A tyrosine on a loop, flanked by a histidine and an aspartate, marks this site on a bacterial DUF7673 domain-containing protein. All structures and binding effects described here are computed, not measured.

Target: MQENERIALERLLDHADGLSGQSCYVADFLLAWWNAEECGGFDLTKLWALDTAIAADVVTVTGLISRVHQYPDTLGYGPRFNQLIRAWRAPAIA

Starting minibinder: SEAERAERRQRRAEWLLRQFQEAVEAADADPSIGSDPRIRELRAEAERRIVEREGFTGSGFDAGDVLRKLHNAVFQFKDAVEAAQ

Modelled complex:
Amino acid sequence: MQENERIALERLLDHADGLSGQSCYVADFLLAWWNAEECGGFDLTKLWALDTAIAADVVTVTGLISRVHQYPDTLGYGPRFNQLIRAWRAPAIA
Amino acid sequence: SEAERAERRQRRAEWLLRQFQEAVEAADADPSIGSDPRIRELRAEAERRIVEREGFTGSGFDAGDVLRKLHNAVFQFKDAVEAAQ
Repeated sequence: MQENERIALERLLDHADGLSGQSCYVADFLLAWWNAEECGGFDLTKLWALDTAIAADVVTVTGLISRVHQYPDTLGYGPRFNQLIRAWRAPAIA
Repeated sequence: SEAERAERRQRRAEWLLRQFQEAVEAADADPSIGSDPRIRELRAEAERRIVEREGFTGSGFDAGDVLRKLHNAVFQFKDAVEAAQ
């Protein structure tokens, strides 16, 4: 994993910890990598709703995914992605 | 539906087993690759994940976790074999 890819991924993880509408879209992107079957895919037009710097980081991380053929836990981000699941995909209170 | 997701997970697992078998054939064809201690360890981990999935009966996020761990182990092994070629 290249340094610029690590930095981009970590910025995206930090954005996804927020509570904004953009945080929701960044979480959607990351969780589509983690488990699209249970978390849903990523609607590419959501890139239009992201700040330019955030969208550029999504593109950088997409390049990483295309090269490494690995899930984020292999790259050392398992705990961070489990936090995203709890924040964005926890079962709603019935 | 869960049935449709389970079917897609099964097809993905079958594809992963083919990837694993191809990597085993490549490692077996070259003793310098197949005897490498790191490659042997990666092969053993992939084999453990294959057995784990074969015995797994759950669904949902847990089934996704098992499949993800299998994918990671298979590709760590496959990528190491390819890099050594």

That tyrosine, target Y71, meets R68, H71 and N72 from the binder's helix 4, while arginines on helix 1 pair with target E37 and E38. Each mutant is made from the incumbent, the best binder so far.

Predicted binding by the mutant with N to S at position 72 trails far behind the starting design. Binder N72 hydrogen-bonds to target D73 and the backbone of Y71, and rests against Y71 and T74. Serine is probably too short to span these partners, and the mutant cannot be placed reliably on the target.

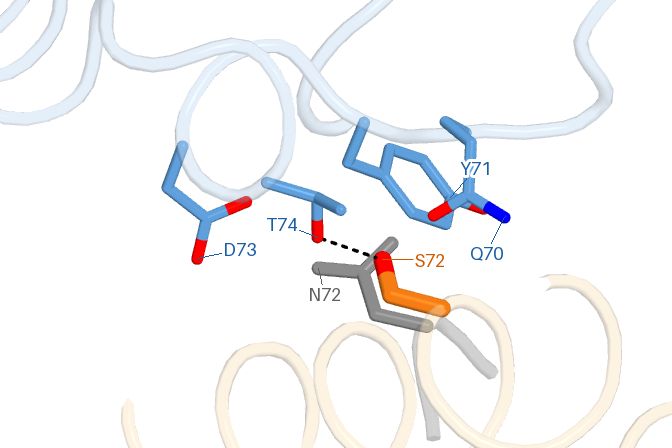
N to S at position 72, with the old side chain gray, the new one orange and target Q70, Y71, D73 and T74 blue. Dashes in these pictures mark polar contacts in a single prediction; only those that persist from model to model count as bonds in the text.

Combining F to I at position 61, R to E at position 68 and H to G at position 71 sends predicted binding sharply downward. No dependable complex emerges. Glutamate puts a negative charge where arginine paired with target D73, and glycine may loosen helix 4, but their effects cannot be separated from the loss of the phenyl ring.

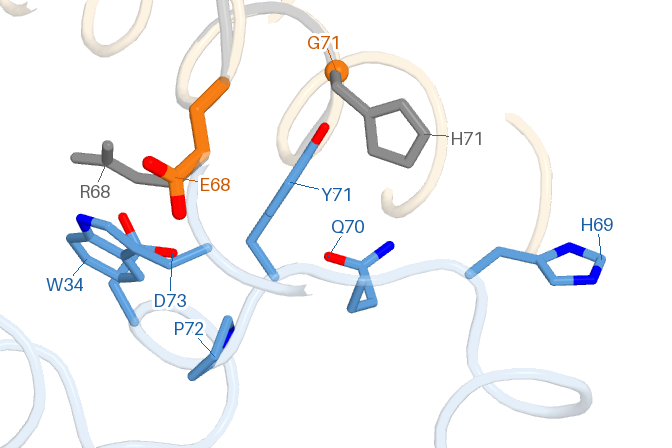
R to E at position 68 and H to G at position 71, overlaid on the earlier pose near target W34, H69, Y71 and D73.

With R to K at position 5 and H to S at position 71, the binder is expected to bind more strongly. Lysine keeps helix 1's salt bridge to target E38. Serine still touches target Y71 but gives up a hydrogen bond to the backbone of target H69, while binder D79 gains a bond to that histidine and binder F61 reaches target A92. The smaller residue may let helix 4 settle differently, though this pair isolates neither mutation. Both carry forward.

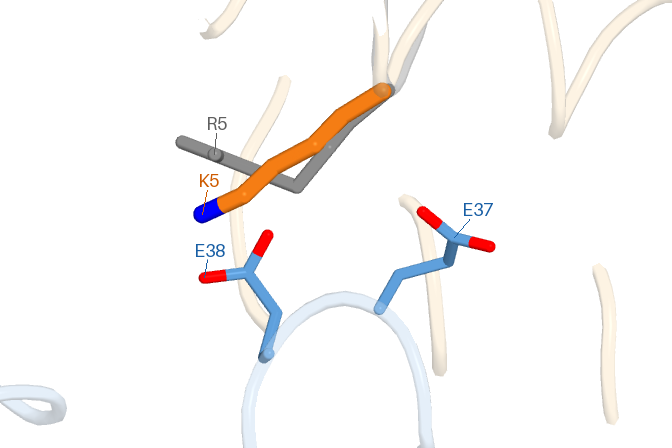
R to K at position 5, beside target E37 and E38.

Modelled binding with F to Y at position 61 falls far short of the incumbent's. This helix 4 phenylalanine nestles among target E38, C39, I85, A92 and I93. An added hydroxyl may crowd that largely nonpolar patch or be buried without a partner, and the mutant finds no convincing placement.

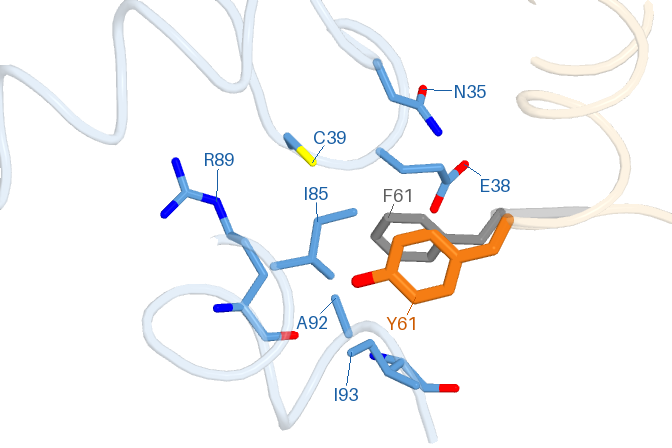
F to Y at position 61, overlaid on the earlier pose near target E38, C39, I85, A92 and I93.

For R to F at position 53, the predicted direction of binding is upward. Neither residue makes lasting contact with the target from this spot on helix 3. Binder R68 regains the packing against target D73 that it had at the start, but the contacts do not explain how. The mutation is kept.

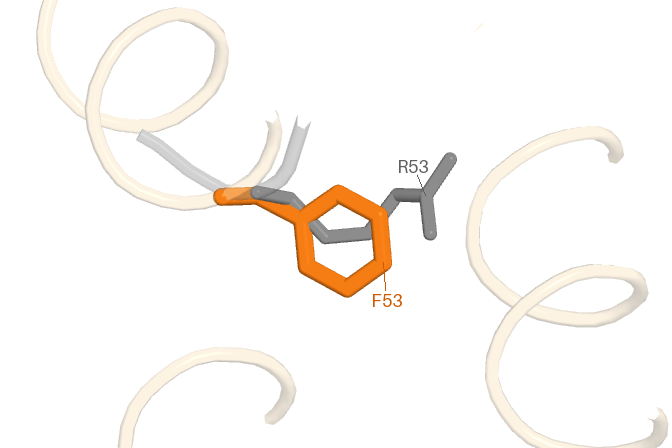
R to F at position 53, with no target residue close enough to draw.

Given R to Y at position 8 and G to R at position 60, the binder is expected to bind far less strongly. Tyrosine cannot replace helix 1's salt bridge to target E37, and the loop glycine, which only grazes target E38, may permit a turn that arginine resists. Either could explain why the bound arrangement becomes uncertain.

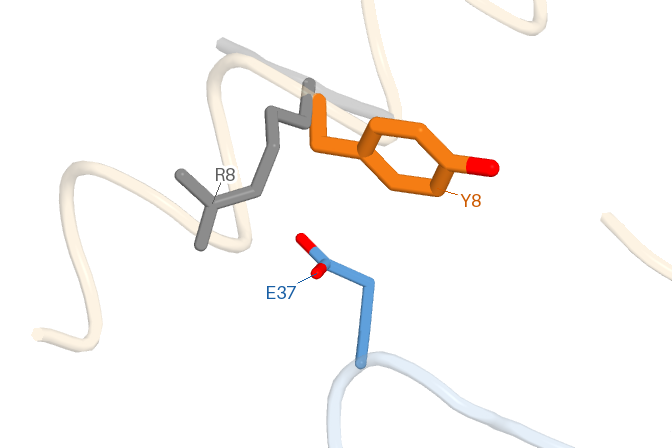
R to Y at position 8, overlaid on the earlier pose beside target E37.

Computed binding with F to Q at position 75 trails the incumbent's. Glutamine still lies against target H69 from helix 4, but binder D79 loses its hydrogen bond to that residue. An aromatic neighbor may hold the histidine in a better position than a flexible amide does.

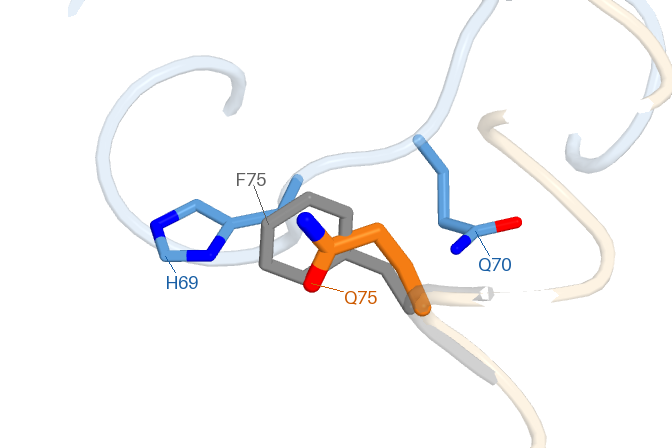
F to Q at position 75, beside target H69 and Q70.

L to K at position 42 leaves predicted binding about level. Neither side chain engages the target steadily from helix 3, which probably explains why the charge is tolerated. The incumbent stays.

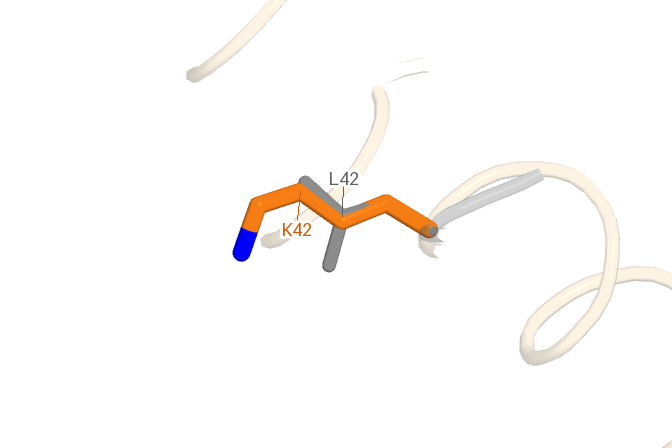
L to K at position 42, with no target residue near enough to show.

If the binder takes R to E at position 68, F to V at position 75 and D to Y at position 79, it is predicted to bind much more weakly. Helix 4 gives up the arginine that pairs with target D73 and both side chains that hold target H69, and no credible complex remains. Charge repulsion is plausible, but no single mutation can be blamed.

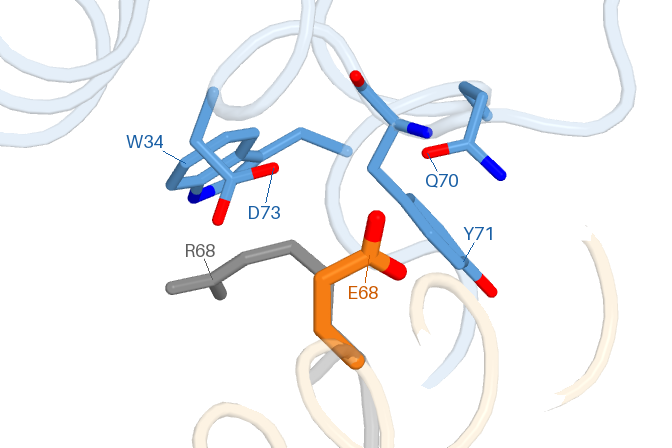
R to E at position 68, overlaid on the earlier pose near target W34, Q70, Y71 and D73.

Predicted binding with R to P at position 68 lags far behind the incumbent's. Arginine lies against target W34 and Y71 and forms a salt bridge with D73. Proline offers neither reach nor charge and may distort helix 4, leaving the docking unresolved.

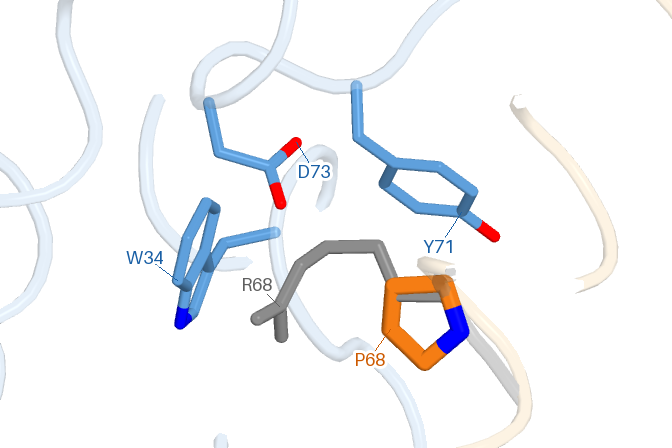
R to P at position 68, overlaid on the earlier pose near target W34, Y71 and D73.

R to K at position 68 moves computed binding steeply downward. The positive charge survives, yet the binder has no reliable placement. Charge alone therefore seems insufficient: arginine's flat guanidinium group probably suits the rings of target W34 and Y71 while also pairing with D73.

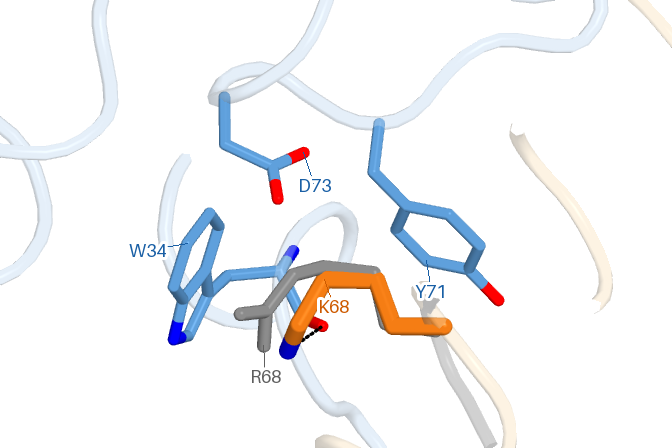
R to K at position 68, beside target W34, Y71 and D73.

With K to R at position 5, A to F at position 13 and S to N at position 71, the binder is expected to bind far less strongly. On helix 1, arginine keeps the bridge to target E38 and position 13 still has no steady partner. Asparagine bonds to the backbone of target H69, while binder N72 and Q76 lose hydrogen bonds to target Q70, and binder D79 loses its bond to target H69. This trade casts suspicion on position 71 without isolating it.

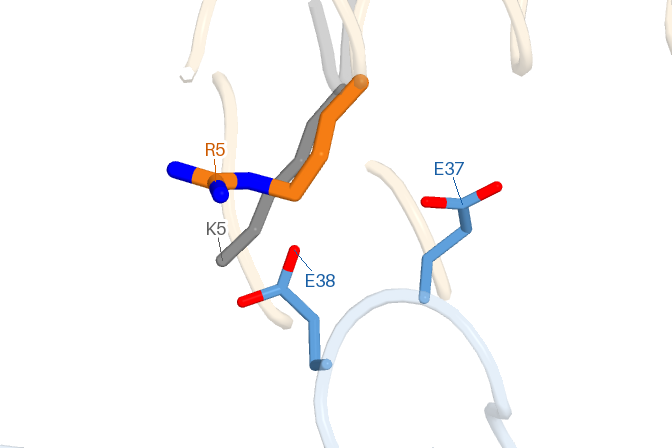
K to R at position 5, beside target E37 and E38.

The mutant with A to P at position 3, S to G at position 35 and K to H at position 69 surpasses the incumbent in predicted binding. Positions 3 and 35, on helices 1 and 2, have no persistent target contact, and the new histidine on helix 4 only brushes target D73. The contacts leave the gain unexplained. All three mutations carry forward.

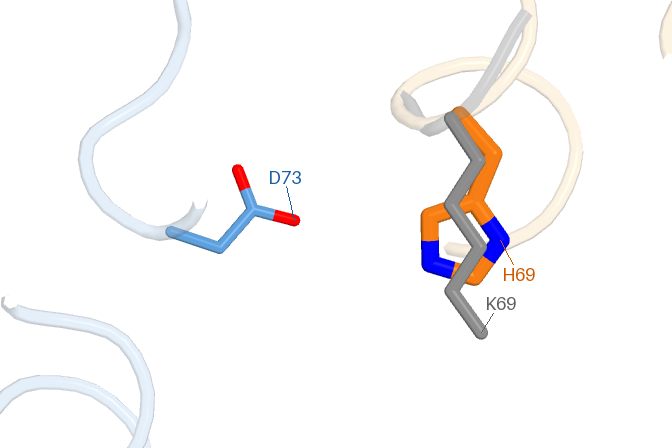
K to H at binder position 69, beside target D73.

For K to I at position 5, F to W at position 61 and R to N at position 68, predicted binding heads sharply downward. The charges that pair with target E38 and D73 are gone, and a bulkier ring must fit beside target C39 and I85. Any of these could account for the lack of a well-defined complex.

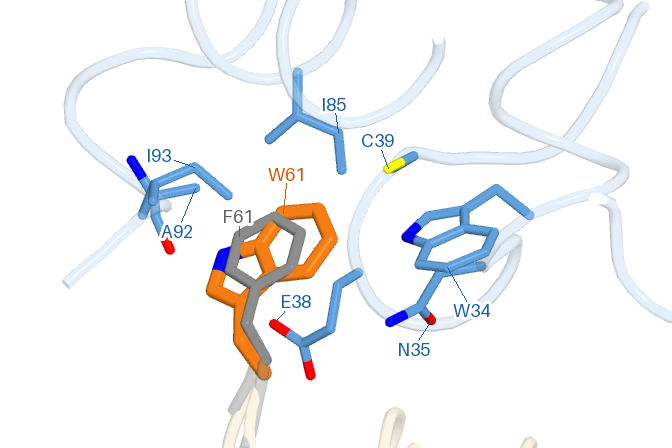
F to W at position 61, near target W34, E38, C39 and I85.

Given K to M at position 5 and R to F at position 68, the binder is expected to hold the target far more weakly. Both replacements offer nonpolar surface, but neither can form the old salt bridges to target E38 and D73. The binding mode becomes uncertain, suggesting that packing alone is not enough.

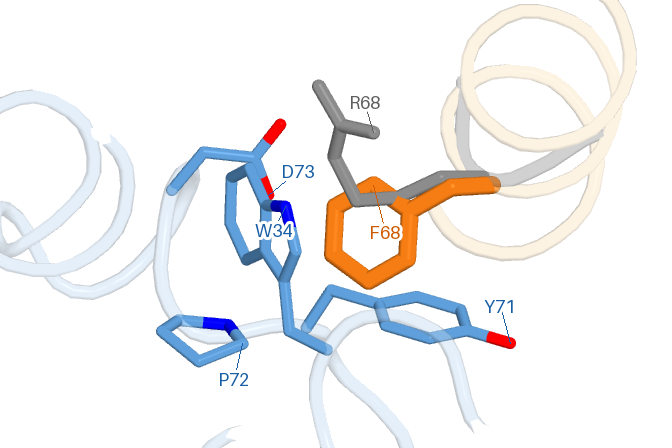
R to F at position 68, overlaid on the earlier pose near target W34, Y71, P72 and D73.

Modelled binding with S to H at position 71 falls far below the incumbent's. Histidine still touches target Y71 and restores the bond to the backbone of target H69, but binder N72 and Q76 lose their hold on target Q70. This single mutation echoes the asparagine result, suggesting that a larger side chain here gains its own hydrogen bond at its neighbors' expense.

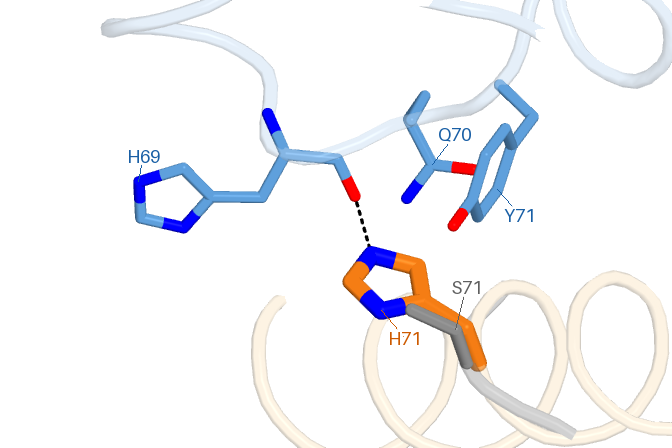
S to H at binder position 71, beside target H69, Q70 and Y71.

The best design overall carries P3, K5, G35, F53, H69 and S71. It is predicted to bind far better than the start, with a confidently modelled interface.

Final minibinder: SEPEKAERRQRRAEWLLRQFQEAVEAADADPSIGGDPRIRELRAEAERRIVEFEGFTGSGFDAGDVLRHLSNAVFQFKDAVEAAQ

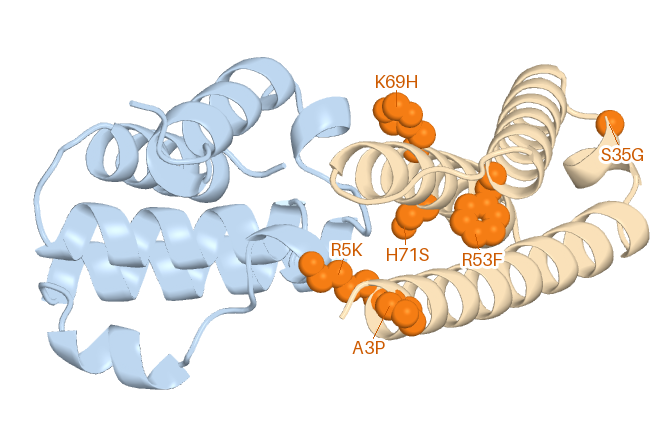
The final complex, with the target pale blue, the binder pale orange and side chains that differ from the start as orange spheres.

The predictions favor a binder anchored by helix 4. It needs arginine at position 68 against target W34, Y71 and D73, asparagine at 72 to hydrogen-bond along the target's Q70 to D73 stretch, and phenylalanine at 61 against target C39 and I85. A small serine at 71 appears to let binder Q76 reach target Q70, while binder F75 and D79 give target H69 an aromatic face and a hydrogen-bond partner. On helix 1, positive side chains at 5 and 8 complement target E38 and E37, although neither is tested alone.

The predictions disfavor replacing binder R68, even with lysine, shortening N72 to serine, adding a hydroxyl to F61, trading F75 for glutamine or returning position 71 to histidine. Mutations with little or no target contact can also improve predicted binding, for reasons the contacts do not reveal.